Designing a minibinder for a sulfur carrier protein

The target is the molybdopterin synthase sulfur carrier subunit of Mycobacterium tuberculosis.

Target sequence: MIKVNVLYFGAVREACDETPREEVEVQNGTDVGNLVDQLQQKYPRLRDHCQRVQMAVNQFIAPLSTVLGDGDEVAFIPQVAGG

Starting binder: PSERERREAIREFERLFGGTAREEAEIVGISLRRFYRLMRFHYLRAFDAKLREKGYGEATIRRRVAYVDEYLREIIAQ

Predicted complex (target, then binder):
Amino acid sequence: MIKVNVLYFGAVREACDETPREEVEVQNGTDVGNLVDQLQQKYPRLRDHCQRVQMAVNQFIAPLSTVLGDGDEVAFIPQVAGG
Amino acid sequence: PSERERREAIREFERLFGGTAREEAEIVGISLRRFYRLMRFHYLRAFDAKLREKGYGEATIRRRVAYVDEYLREIIAQ
Repeated sequence: MIKVNVLYFGAVREACDETPREEVEVQNGTDVGNLVDQLQQKYPRLRDHCQRVQMAVNQFIAPLSTVLGDGDEVAFIPQVAGG
Repeated sequence: PSERERREAIREFERLFGGTAREEAEIVGISLRRFYRLMRFHYLRAFDAKLREKGYGEATIRRRVAYVDEYLREIIAQ
């Protein structure tokens, strides 16, 4: 198991019970997409925002296939459609 | 004249979003620099939308958004 720090901004934070950041445990080999799926189970309203977010790992925009390491910072960045 | 428009655009952005941005960065526990590094485009799109609501023309929106973008990049570069 590894631990990652998740940051929630704006409307995403609201969908996650006003949680601004949290430490989340995931299995070794987990990628960003797997993490998002896990968090959607914990916060059902997050699903309403997932088509309108970009993900960042350690301050850089990262694809969903990015494999996570212990201590990584993962941010949900709200985006506006049509941009 | 363009310097005045630049200052006006930045002042309006700060009025609309500056307090909210600082508060959110504090809540999440990161610096404003890191916050805007992540959130720059989100706030630029929000500012663009606000200017459209007020009825500004495309050329004015483009200029004012560009001034605010430059401003946010300066913050990020610190």

All structures and binding outcomes here are computed predictions, not measurements.

What happens with methionine in place of the binder's Ile27, alanine in place of Val28 and threonine in place of Arg34? On the target, the isoleucine touches Pro20, the valine Leu7, Phe9 and Arg21, and the arginine Gln59 and Glu73. Computed binding goes up, making this candidate the running best. Met27 also reaches target Arg13, which may help offset the lost Leu7 contact and Glu73 salt bridge, though no substitution can be credited alone.

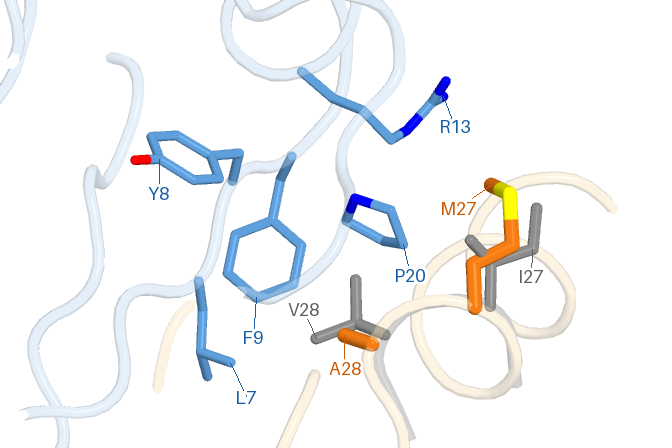
Alanine at 28 and methionine at 27 near target Phe9, Arg13 and Pro20, with old side chains gray, new ones orange and target residues blue. Each close-up shows one of several predicted models, with close polar atoms joined by dashes; the text goes by what most predictions agree on, which may be fewer bonds.

What about tryptophan in place of Met27 and leucine in place of Met39? Met27 rests against target Arg13 and Pro20, and Met39 against target Phe9, Ile77 and Pro78. Computed binding goes down sharply, with no reliable bound structure. A bulky ring or branched chain may fit poorly where flexible methionine sits.

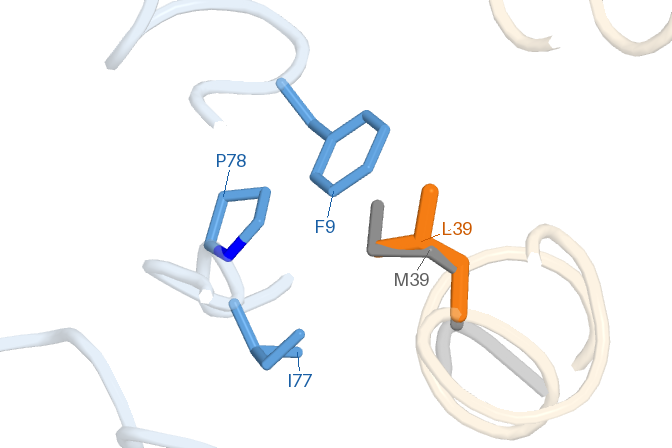
Leucine at 39 with target Phe9, Ile77 and Pro78.

How do valine in place of Ile30 and tyrosine in place of Met39 fare? Both originals, one in the loop and one in the second helix, touch target Phe9. Computed binding goes down. Tyr39 adds a hydrogen bond to the target's Pro78 backbone, but Val30 only grazes target Phe9 and binder Leu38 leaves it, suggesting that covering this ring matters more.

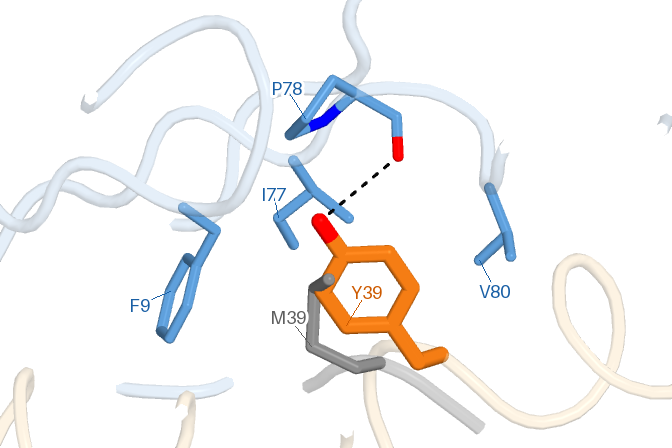
Tyrosine at 39 with target Phe9, Pro78 and Val80.

What follows from glutamate in place of Met27, serine in place of Arg33 and asparagine in place of His42? Met27 lies against target Arg13, Arg33 has no lasting contact, and His42 hydrogen-bonds to the target's Pro78 backbone. This candidate's computed binding goes down. Asn42 keeps that bond. Glu27 forms a salt bridge with target Arg13 while binder Glu24 loses its own, so the added charge may merely compete.

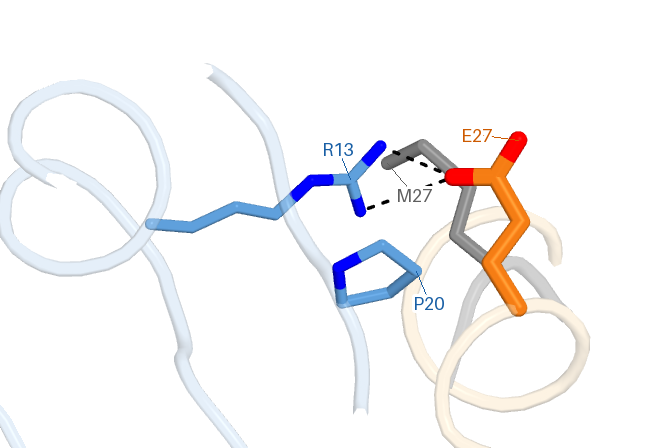
Glutamate at 27 with target Arg13 and Pro20.

How does the first helix respond to aspartate in place of Glu24 and glutamate in place of Ala28? Glu24 engages target Phe9, Gly10 and Arg13, while Ala28 meets target Phe9 and Arg21. Computed binding goes down steeply, leaving the binder's placement uncertain. Aspartate may be too short for glutamate's polar partners, and Glu28 may push charge against the ring.

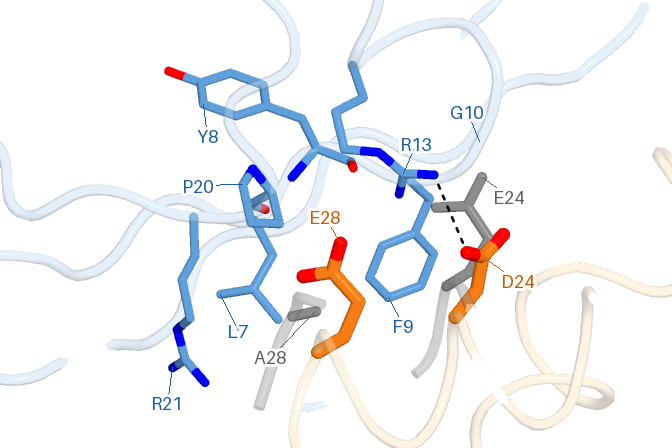
Glutamate at 28 and aspartate at 24 near target Phe9, Gly10 and Arg13.

What comes of isoleucine in place of Met27 and glutamine in place of Arg45? The methionine touches target Arg13 and Pro20, the arginine target Val80. Computed binding goes down a long way. Both replacements keep those partners, and although binder Met39 loses target Phe9, the contacts do not explain so large a drop.

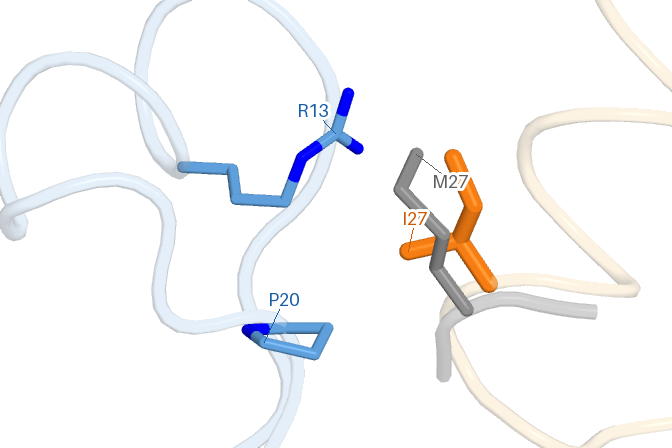
Isoleucine at 27 with target Arg13 and Pro20.

What about valine in place of Ile30, isoleucine in place of Leu38 and asparagine in place of His42? Ile30 touches target Phe9; Leu38, target Phe9, Gln59 and Ile77; and His42, target Pro78. Computed binding goes down. Val30 loses the ring, Ile38 trades target Ile77 for Ala75, and Asn42 keeps only the backbone hydrogen bond. Looser nonpolar packing is a plausible cause.

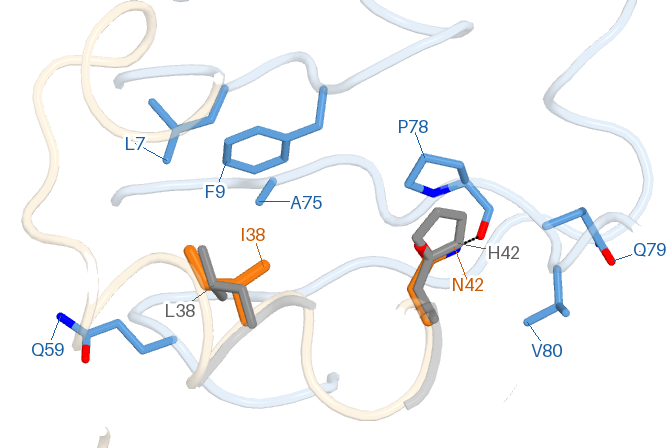
Isoleucine at 38 and asparagine at 42 near target Phe9, Ala75 and Pro78.

How does a candidate with leucine in place of Met27 and proline in place of Ala28 do? The originals sit against target Arg13, Pro20, Phe9 and Arg21. Its computed binding goes down. Those contacts survive, but proline may strain the first helix, and binder Leu38 shifts off target Ile77.

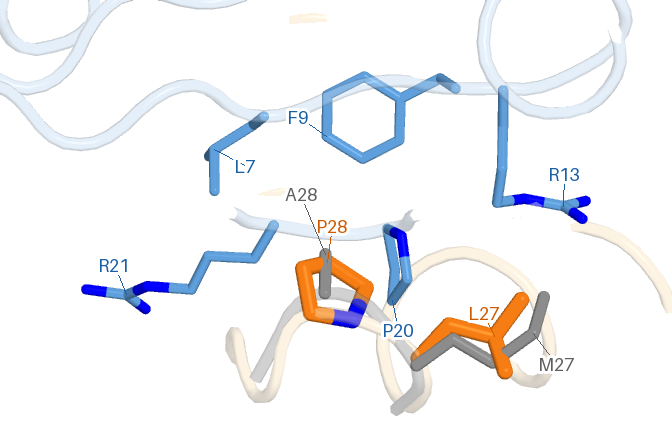
Proline at 28 and leucine at 27 near target Phe9, Arg13 and Pro20.

What do lysine in place of Ile30, arginine in place of Thr34 and arginine in place of His42 bring? The originals touch target Phe9, Gln59 and Pro78, respectively. Computed binding goes down heavily, and no convincing complex emerges. Long, positively charged side chains probably suit this largely nonpolar surface poorly.

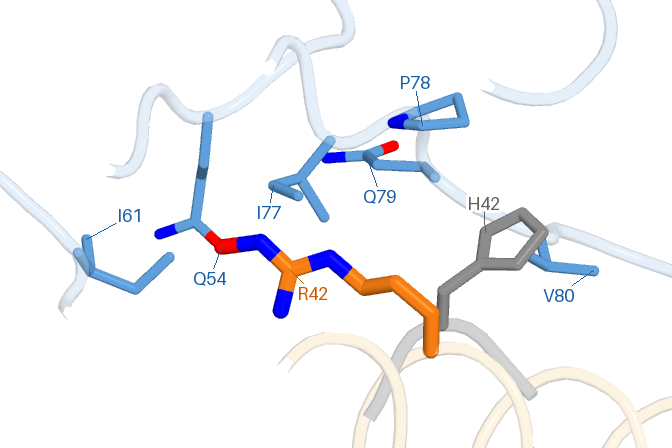
Arginine at 42 with target Ile77, Pro78 and Val80.

What happens with aspartate in place of Glu24 and glutamine in place of Met27? Both originals contact target Arg13, the glutamate through a salt bridge. Computed binding goes down sharply, without a dependable structure. Both candidates carrying Asp24 share this result, hinting that glutamate's reach matters, though neither isolates it.

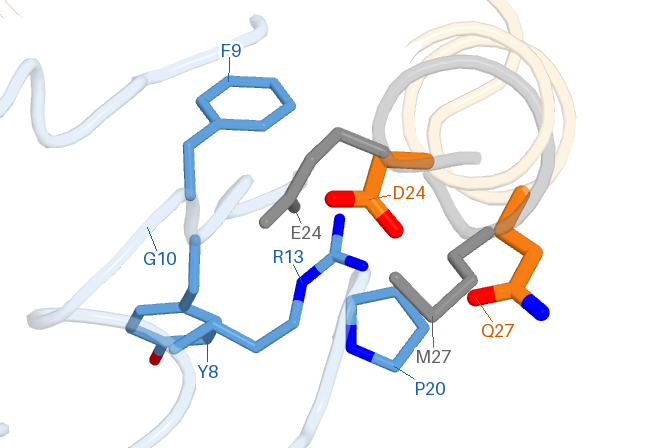
Aspartate at 24 and glutamine at 27 near target Gly10, Arg13 and Pro20.

How about phenylalanine in place of Ala28 and threonine in place of Leu38? Both originals lie against target Phe9. Computed binding goes down by a wide margin, and the binder cannot be placed reliably. Phenylalanine may crowd the target's ring, while the smaller, more polar threonine may cover it less well.

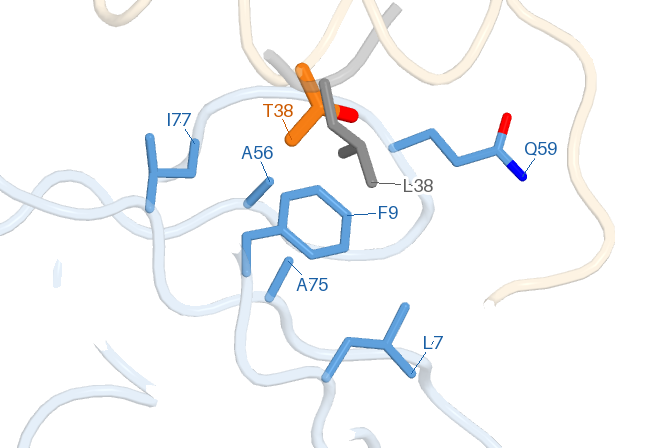
Threonine at 38 with target Phe9, Gln59 and Ile77.

What results from arginine in place of Met27 and lysine in place of Arg45? Met27 touches target Arg13 and Pro20, and Arg45 target Val80. Computed binding probably goes down. Arg27 brings positive charge close to target Arg13, which may repel it, and Lys45 only brushes the target.

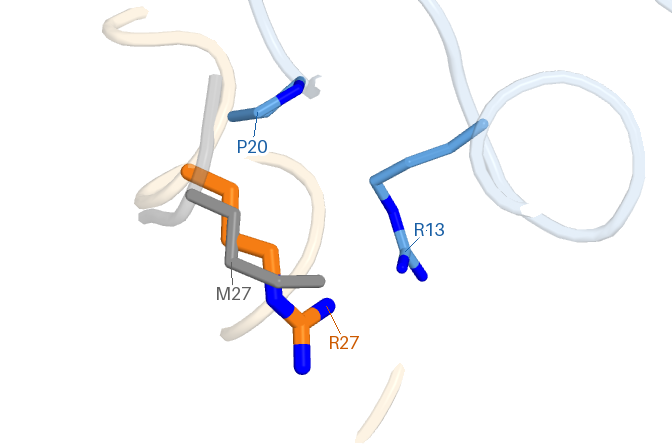
Arginine at 27 with target Arg13 and Pro20.

How do proline in place of His42 and glutamate in place of Thr60 fare? His42 rests on target Pro78 and bonds to its backbone, while Thr60, in the third helix, has no stable target contact. Computed binding goes up greatly, and this candidate becomes the running best. Pro42 meets target Ile77, binder Leu38 adds target Ala75, and binder Tyr43 and Ala46 take over target Val80 from Arg45. Closer nonpolar packing around the proline may explain the gain, although Glu60, still without a steady partner, could contribute.

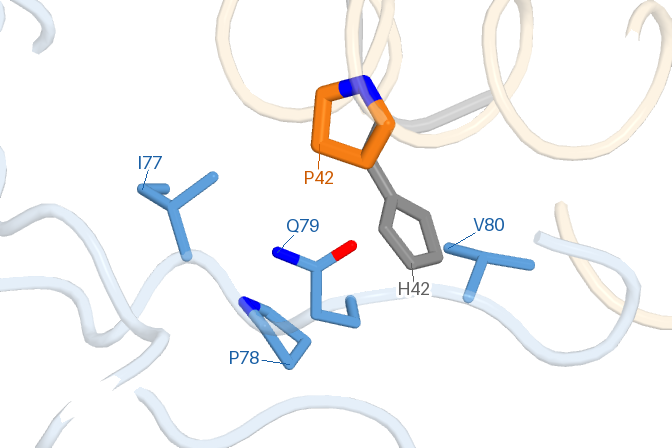
Proline at 42 with target Ile77, Pro78 and Val80.

What about phenylalanine in place of Pro42 and glutamine in place of Ala46? The originals touch target Ile77 and Val80, respectively. Computed binding goes down. Gln46 keeps its partner, but Phe42 lies on target Pro78, Gln79 and Val80, and binder Tyr43 loses that valine. The larger side chains may hold the helix away.

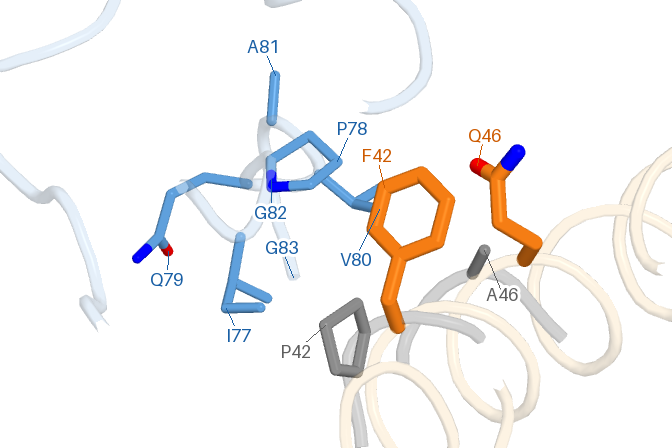
Phenylalanine at 42 and glutamine at 46 near target Pro78, Gln79 and Val80.

What follows from proline in place of Phe41 and glutamine in place of Arg45? Phe41 has no consistent target contact, and Arg45 now only skims target Gln54, Gln79 and Gly83. Computed binding goes up slightly, so both substitutions join the running best. Neither new residue holds a steady contact, leaving the small gain unexplained.

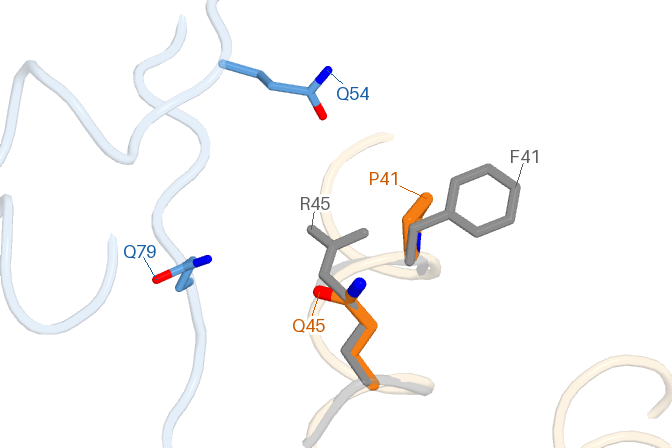
Glutamine at 45 and proline at 41 with target Gln54 and Gln79.

What do asparagine in place of Phe17 and tyrosine in place of Ala46 do? Phe17 lies against the target's terminal Gly82 and Gly83, and Ala46 against target Val80. Computed binding goes down. Asn17 hydrogen-bonds to the target's Gly83 backbone and Tyr46 stretches along that tail, but binder Glu24, Leu38 and Tyr43 lose packing. Extra tail contacts apparently do not compensate.

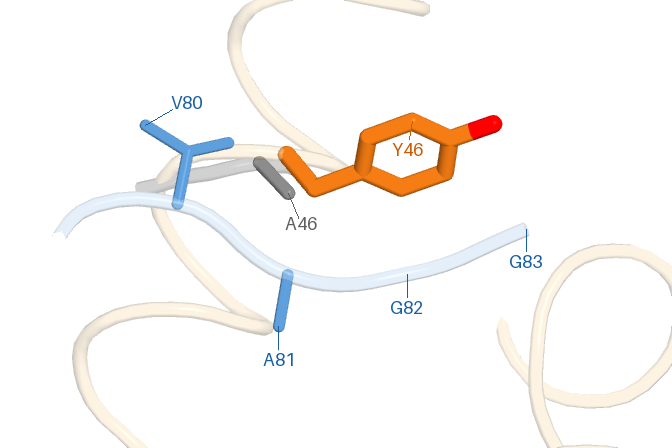
Tyrosine at 46 with target Val80 through Gly83.

What happens with serine in place of Phe17, glutamine in place of Met27 and valine in place of Pro42? On the target, the phenylalanine touches the terminal glycines, the methionine Arg13 and Pro20, and the proline Ile77 and Val80. Computed binding goes down steeply. Ser17 loses contact and Val42 shifts to target Pro78. Gln27 hydrogen-bonds to target Arg13 while binder Glu24 loses its salt bridge, and both Glu24 and Leu38 leave target Phe9. These losses probably add up.

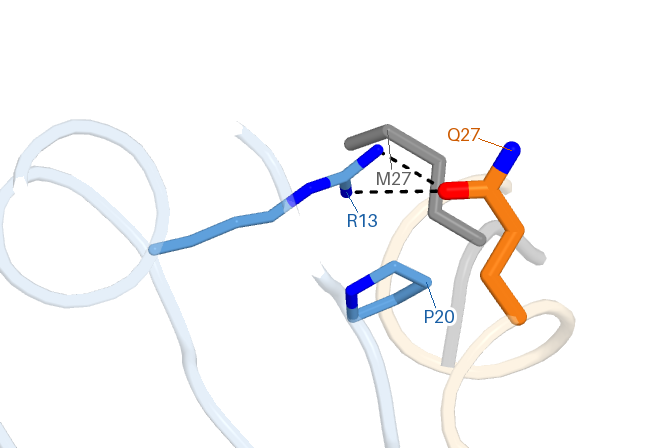
Glutamine at 27 with target Arg13 and Pro20.

Which design comes out best overall? It carries Met27, Ala28, Thr34, Pro41, Pro42, Gln45 and Glu60, and its computed binding is far above the starting binder's.

Final binder: PSERERREAIREFERLFGGTAREEAEMAGISLRTFYRLMRPPYLQAFDAKLREKGYGEAEIRRRVAYVDEYLREIIAQ

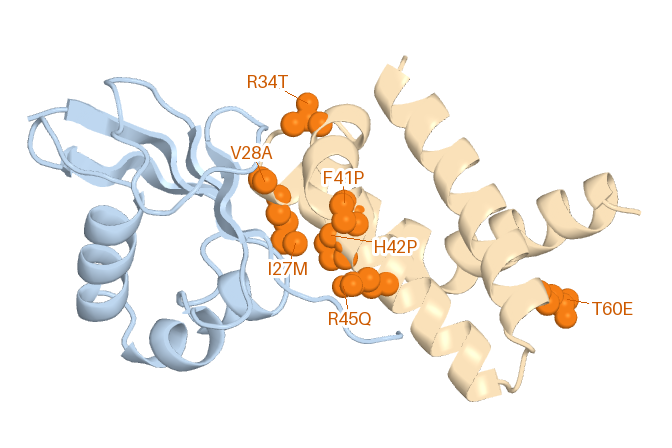
The final complex, with the target pale blue, the binder pale orange and side chains that differ from the start as orange spheres.

What does this target want from a binder? Because substitutions come in groups, individual preferences are inferences. The predictions favor nonpolar cover for target Phe9 from binder Ile30, Phe35, Leu38 and Met39. They favor a glutamate at 24 long enough to reach target Gly10 and Arg13, a flexible methionine at 27 and a small residue at 28. Toward the target's tail, they favor binder Pro42, Tyr43 and a small Ala46 around target Ile77 and Val80, with binder Phe17 against the terminal glycines. They disfavor shortening binder positions 24 or 30, charged or polar side chains at 27, bulk at 28, 42 or 46, and new hydrogen bonds gained at the cost of existing packing.